# A minibinder for a bacterial nucleotidyltransferase

Our target is a bacterial nucleotidyltransferase.

Target sequence: MRWRQRLDNFSNALAQLGAACNQPGYTDLERSGLVQTFEFSFEPAWKTLQDLLFYEGYGAKTPRAAIRQGFESEYLDEEDCETLLDALEKRNLLSHAYRKELALEAETLIRTRYHPALARLHATLEAHRQA

Starting binder: MSKAQKKEDKEIIKQAKKLIKEAKKLIKALKKQKDKDLDNPQLYLAGLQNLAEKLGKAIEEGKLSKEAEKNLEELEKLIEEYSKEIEKKSQ

Computed backbone of the complex, before any changes:
Amino acid sequence: MRWRQRLDNFSNALAQLGAACNQPGYTDLERSGLVQTFEFSFEPAWKTLQDLLFYEGYGAKTPRAAIRQGFESEYLDEEDCETLLDALEKRNLLSHAYRKELALEAETLIRTRYHPALARLHATLEAHRQA
Amino acid sequence: MSKAQKKEDKEIIKQAKKLIKEAKKLIKALKKQKDKDLDNPQLYLAGLQNLAEKLGKAIEEGKLSKEAEKNLEELEKLIEEYSKEIEKKSQ
């Protein structure tokens, strides 16, 4: 099934993001890499959720719709749903974090909010695959 | 180009030059100190690739100048050079 293949992609990307987040500090190059690593994790995350929801009979055609339906289907709790919607809203900020102050803000959001939410979603989706 | 696009163009080129300078310093250090360890070598590579992707997209969309093309070409050379240096350390 397609959502199971996407989950494998999400797992690989999340492992790289987890390693990046475990660093005690970042040079400007490493911080740029952290942002890219997050972006590569976020896309397969919502696409996995989208494909799973489609398999379950829900037509979530946008990332926002997929995340909201993920909350309705109990794959996300309310806090994580809000966190991932915030990440989606801030996608332009993250992709244009060329200036140090914006890059530092992105680093904080990724390490303290976005990565933990993705990790919990992944654990939930992996448990669902196993069931 | 609008004033906002010209300002964005300058910021991207400025960041590109800054990160290229950092990458050159790192590669020079790696060549000089064969025992130099990196915490996460793939993260540096991801940072270089991220910048190359963003420069490439902006050039393809006609948003950036010929100066950006020179920075992208140099960045692609640095990506190859960096990859060779970290490959040597894994052998």

Every structure and binding effect here is computed rather than measured.

## Along the binder's second helix

We begin with D39F, in helix 2. According to the prediction, it makes the binder better at holding the target. Asp39 has no lasting contact, whereas Phe39 rests against the target's Gln23 and Pro24, probably burying surface that a small, charged side chain leaves open. This candidate becomes the incumbent, the design we edit next and compare against.

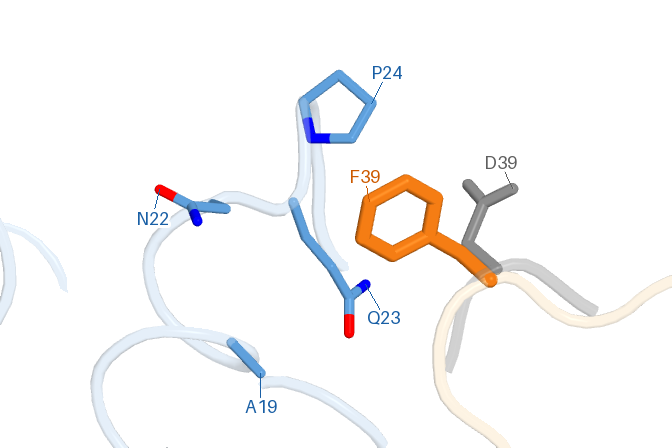
D39F beside target Gln23 and Pro24, with the old side chain gray, the new one orange and target residues blue. The close-ups each come from a single predicted structure, whose polar contacts are dashed; only those that persist from model to model count as bonds in the text.

Next is A46L, further along the helix. Predicted target engagement falls sharply. Ala46 sits against the target's Gly33; leucine reaches target Phe40 instead, and the binder's Glu22 loses its hydrogen bond to the backbone of target Leu29. Leucine may be too bulky where the helices approach so closely. We keep alanine.

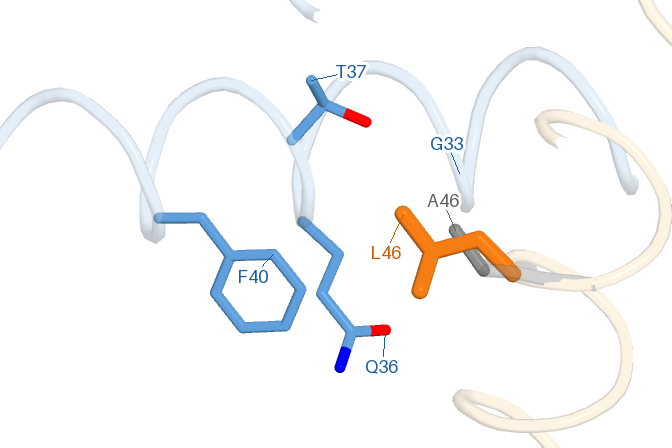
A46L with target Gly33, Gln36 and Phe40.

Now take E8Y in helix 1 with N50Q in helix 2. Swapped into the incumbent, they impair modelled binding. Tyr8 leans on the target's His96, which Glu8 only grazes. Gln50 still meets target Gln36 but lacks Asn50's hydrogen bond to target Ser32. That loss is a plausible cause, though we cannot separate the edits. Neither stays.

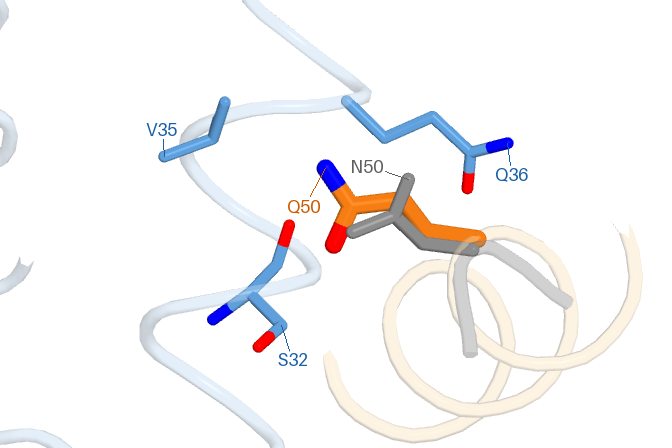
N50Q with target Ser32 and Gln36.

With L51Y, in helix 2, the computed complex seems more tightly bound. Leu51 has no regular partner, while Tyr51 lies against the target's loop residue Tyr98 and hydrogen-bonds to its backbone. Helix 1 adjusts too: the binder's Glu8 gains a salt bridge to target Arg99, and its Lys18 loses one to target Asp28. The ring likely spans a gap that leucine cannot. This is our new incumbent.

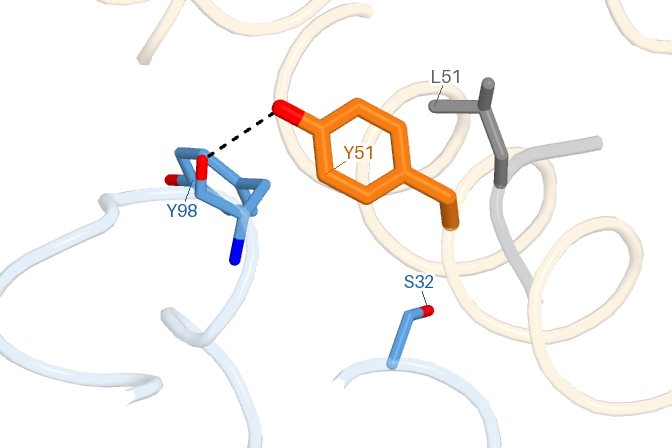
L51Y with target Ser32 and Tyr98.

## Around the target's acidic residues

What L19K and E22K do together, in helix 1, is greatly weaken predicted binding. In the incumbent, Leu19 covers the target's Asp28 and Leu29, while Glu22 hydrogen-bonds to target Thr27 and the Leu29 backbone. The candidate cannot be placed reliably, so we have no new contacts to read. Presumably the lysines replace that nonpolar cover and hydrogen-bond acceptor poorly, despite the nearby acid. We drop both.

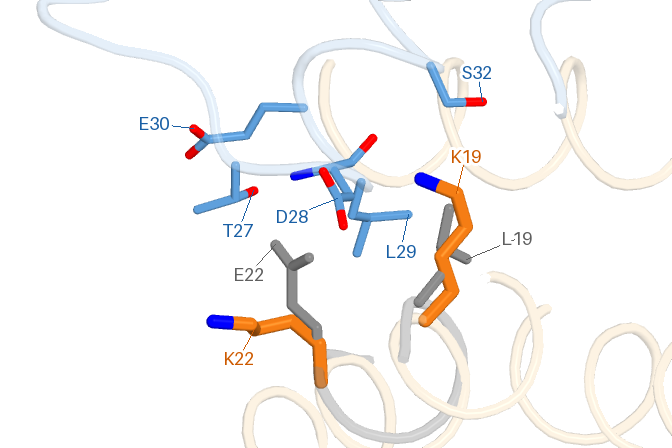
L19K and E22K, overlaid on the earlier pose, with target Thr27, Asp28 and Leu29.

With K54G installed in helix 2, we expect a far inferior binder. Lys54 forms a salt bridge with the target's Glu39 and touches its Ser95. Glycine only skims target Ser95 and Tyr98, and the binder's Glu22 lets go of target Thr27. The lost charge pair probably matters, and glycine may also loosen the helix. Lysine stays.

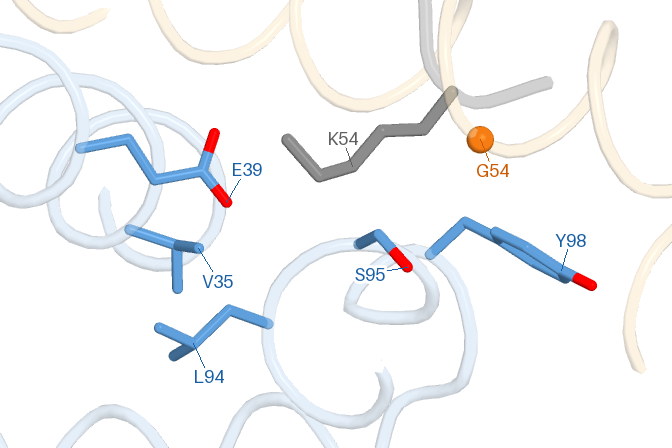
K54G with target Glu39, Ser95 and Tyr98.

The next candidate pairs A16L in helix 1 with N40K in helix 2, and is predicted to hold the target better. Position 16 makes no sustained contact either way. Asn40 only brushes the target, but Lys40 forms a salt bridge with its Glu30. Meanwhile, the binder's Gln15 switches its hydrogen bond from target Asp28 to the backbone of target Tyr98. The salt bridge is an appealing explanation, but neither edit is tested alone. Both join the incumbent.

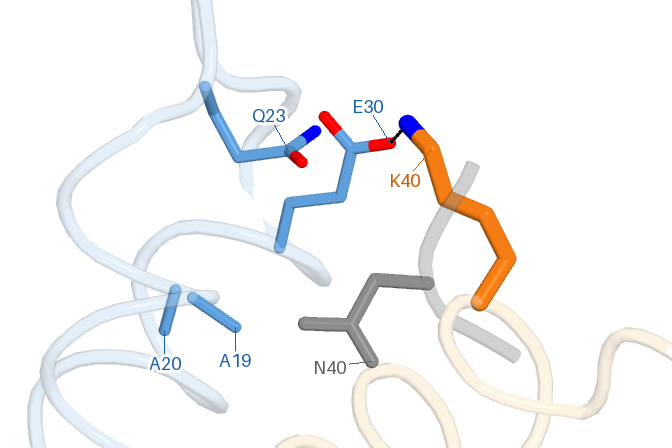
N40K with target Gln23 and Glu30.

## Beside the target's Tyr98

Consider Q15E in helix 1 with L75F in helix 3. Computed engagement is reduced. Glu15 loses the hydrogen bond to the target's Tyr98 backbone, while position 75 has no stable target contact before or after. A carboxylate cannot donate a hydrogen bond as an amide can, which may explain this, although Phe75 could affect the fold. The incumbent stands.

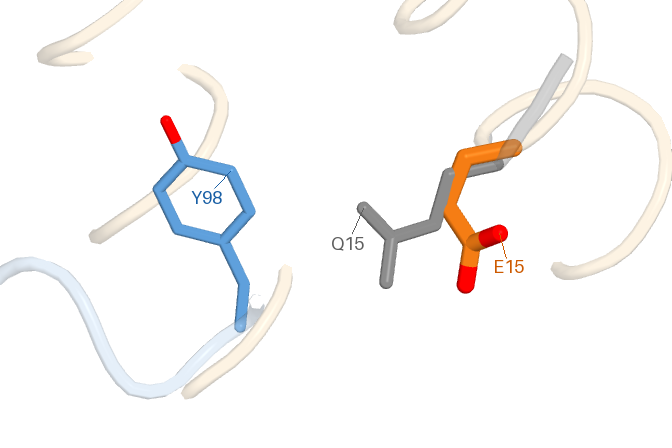
Q15E with target Tyr98.

Swapped into the incumbent, Y51F leaves predicted binding about the same. Both rings nestle against the target's Leu29, Ser32 and Tyr98, and Tyr51's earlier hydrogen bond is already absent in this incumbent. That suggests the ring matters more than its hydroxyl. We retain tyrosine.

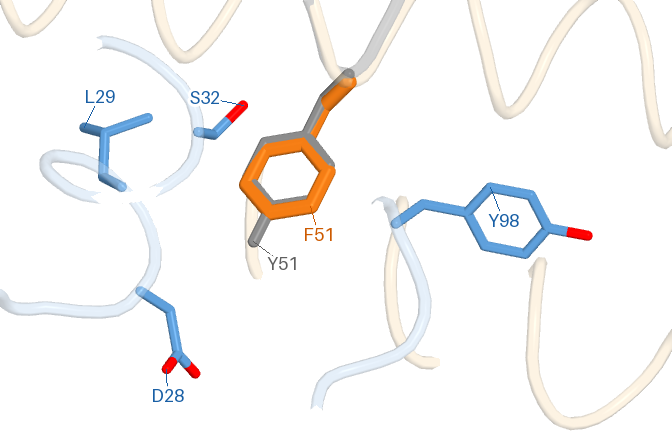
Y51F with target Leu29, Ser32 and Tyr98.

## Across the target helix from Leu29 to Glu39

With Q15W in helix 1 and G47W in helix 2, the modelled complex seems much more loosely bound. Gly47's backbone hydrogen-bonds to the target's Ser32; Trp47 instead bonds to target Gln36 and Thr37. Trp15 touches target Asp28, Ser32 and Tyr98 without glutamine's hydrogen bond. Despite the new contacts, the binder shifts, losing Lys40's salt bridge and some of Phe39's packing. The added bulk probably unseats it, and we keep neither edit.

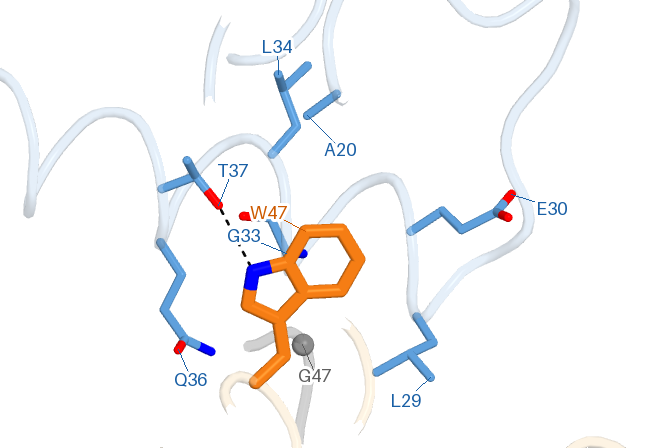
G47W with target Leu29, Gly33, Gln36 and Thr37.

What do E8Q and G47F do to binding? They weaken it severely, the prediction says. The binder's Glu8 now only grazes target Tyr98 and Arg99, whereas its Gly47 lies right against target Ser32. No dependable arrangement emerges for the candidate. Crowding at position 47 is the likelier cause, though the pairing leaves that unproven. We set both aside.

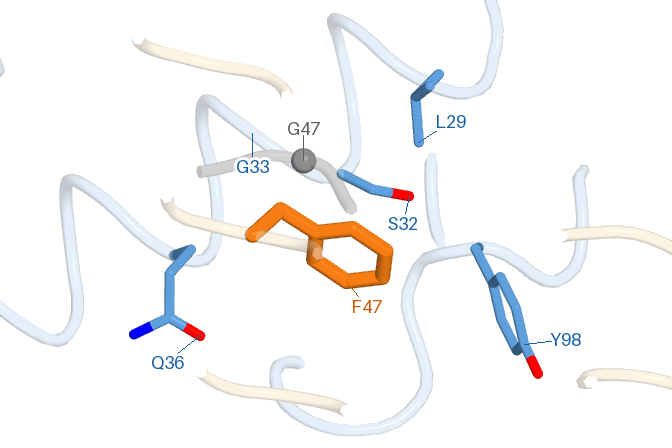
G47F with target Ser32, Gly33 and Gln36.

With Y44L and G47T installed in helix 2, the binder is predicted to be far inferior. The incumbent's Tyr44 lies across target Leu29 and Glu30; where the replacements sit is uncertain. Every candidate replacing Gly47 fares badly, suggesting little room there, but each carries a second edit. The incumbent remains.

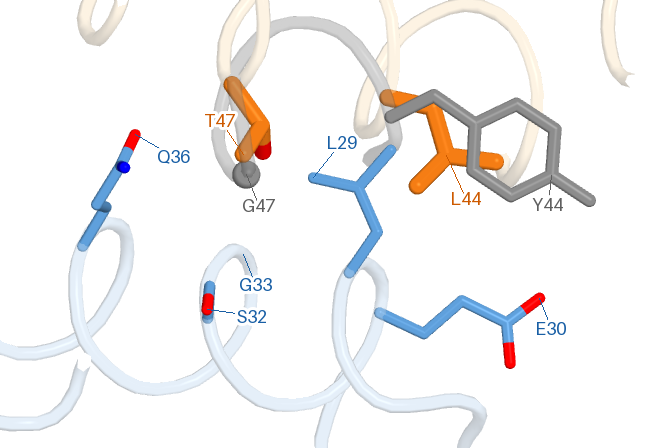
Y44L and G47T with target Leu29, Glu30 and Ser32.

Now come L26G in helix 1 and L48M in helix 2. According to the prediction, they make the binder worse at holding the target. Met48 preserves Leu48's contact with target Leu29, while Gly26 gives up a glancing one. Elsewhere, the binder's Gln15 trades target Tyr98 for Asp28, and its Ala46 leaves target Gly33. Perhaps the binder's own packing is disturbed. Neither edit carries forward.

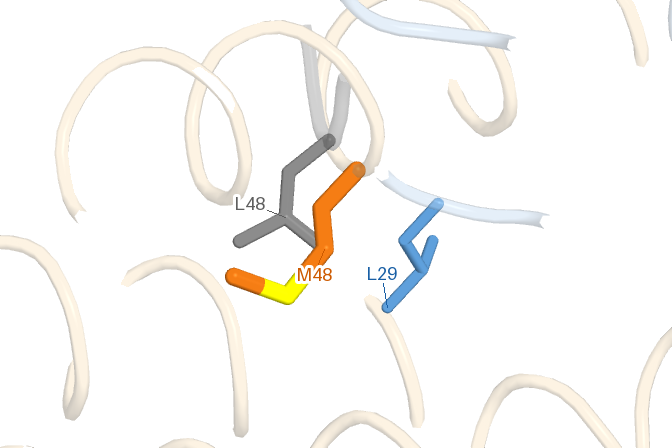
L48M with target Leu29.

For A46T with Q49N, both in helix 2, predicted engagement is comparable to the incumbent's. Thr46 meets the target's Gly33 and Gln36 just as alanine does, and position 49 stays at the fringe, near that same Gln36. Position 46 apparently accepts a modest increase in size. New polar contacts elsewhere bring no clear gain, so we keep the incumbent.

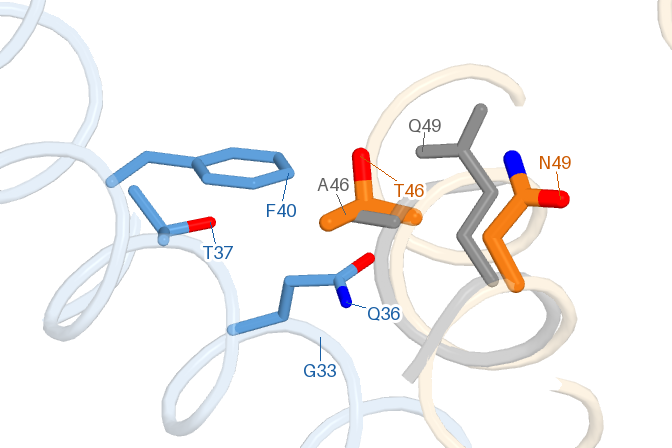
A46T and Q49N with target Gly33, Gln36 and Phe40.

Swapped into the same helix, L43E and A46S badly impair computed binding. The incumbent's Leu43 rests on target Glu30 and Gly33, with Ala46 alongside, but the candidate has no trustworthy placement. Glu43 would bring negative charge near target Glu30, and both edits make a snug patch more polar. Either could contribute, and we discard both.

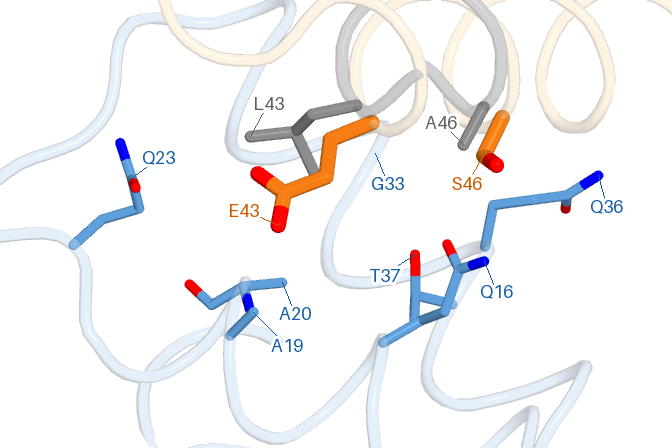
L43E and A46S, overlaid on the earlier pose, with target Ala20, Gly33 and Gln36.

With K54F, the predicted complex seems more loosely bound. Phe54 contacts the target's His96 and Tyr98 but gives up the salt bridge to its Glu39, and the binder's Gln15 loses its bond to the Tyr98 backbone. Alongside the glycine result, this suggests that packing only partly substitutes for the charge. Lysine stays.

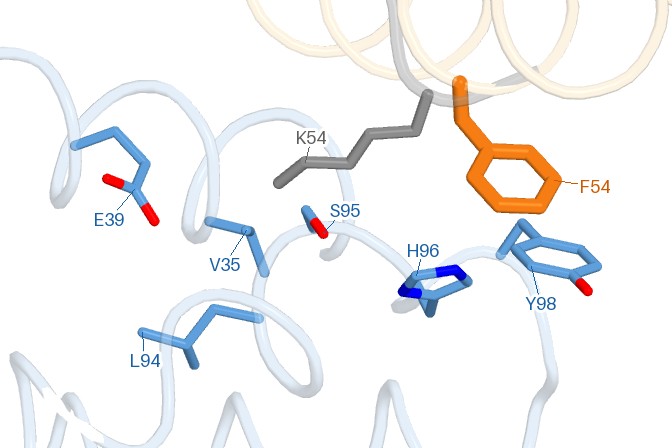
K54F with target Glu39, His96 and Tyr98.

## The whole interface

The best design in this series carries A16L, D39F, N40K and L51Y. It is predicted to bind far better than the start, with a confidently modelled interface.

Final binder: MSKAQKKEDKEIIKQLKKLIKEAKKLIKALKKQKDKDLFKPQLYLAGLQNYAEKLGKAIEEGKLSKEAEKNLEELEKLIEEYSKEIEKKSQ

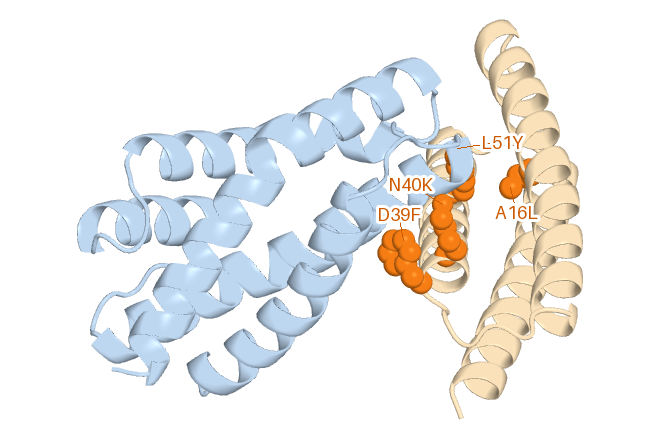
The final complex, with the target pale blue, the binder pale orange and side chains that differ from the start as orange spheres.

So what does this target want? The predictions favor a binder whose second helix lies close against it, with glycine at 47 and a small residue, alanine or threonine, at 46. Around them, Leu43, Tyr44 and Leu48 supply nonpolar cover for the target's Leu29, Glu30 and Gly33. Aromatic rings suit position 39, beside target Gln23, and position 51, beside target Tyr98.

The favored polar pattern places lysines at 54 and, less certainly, 40, opposite the target's Glu39 and Glu30. It also retains the binder's Gln15 and Asn50 for hydrogen bonds, and its Leu19 and Glu22 near target Leu29, though that evidence comes from paired edits.

The predictions argue against removing Lys54 or putting bulk at 46, and probably against any side chain at 47 or an acid at 43. Extra contacts appear to help only when the helix can stay seated.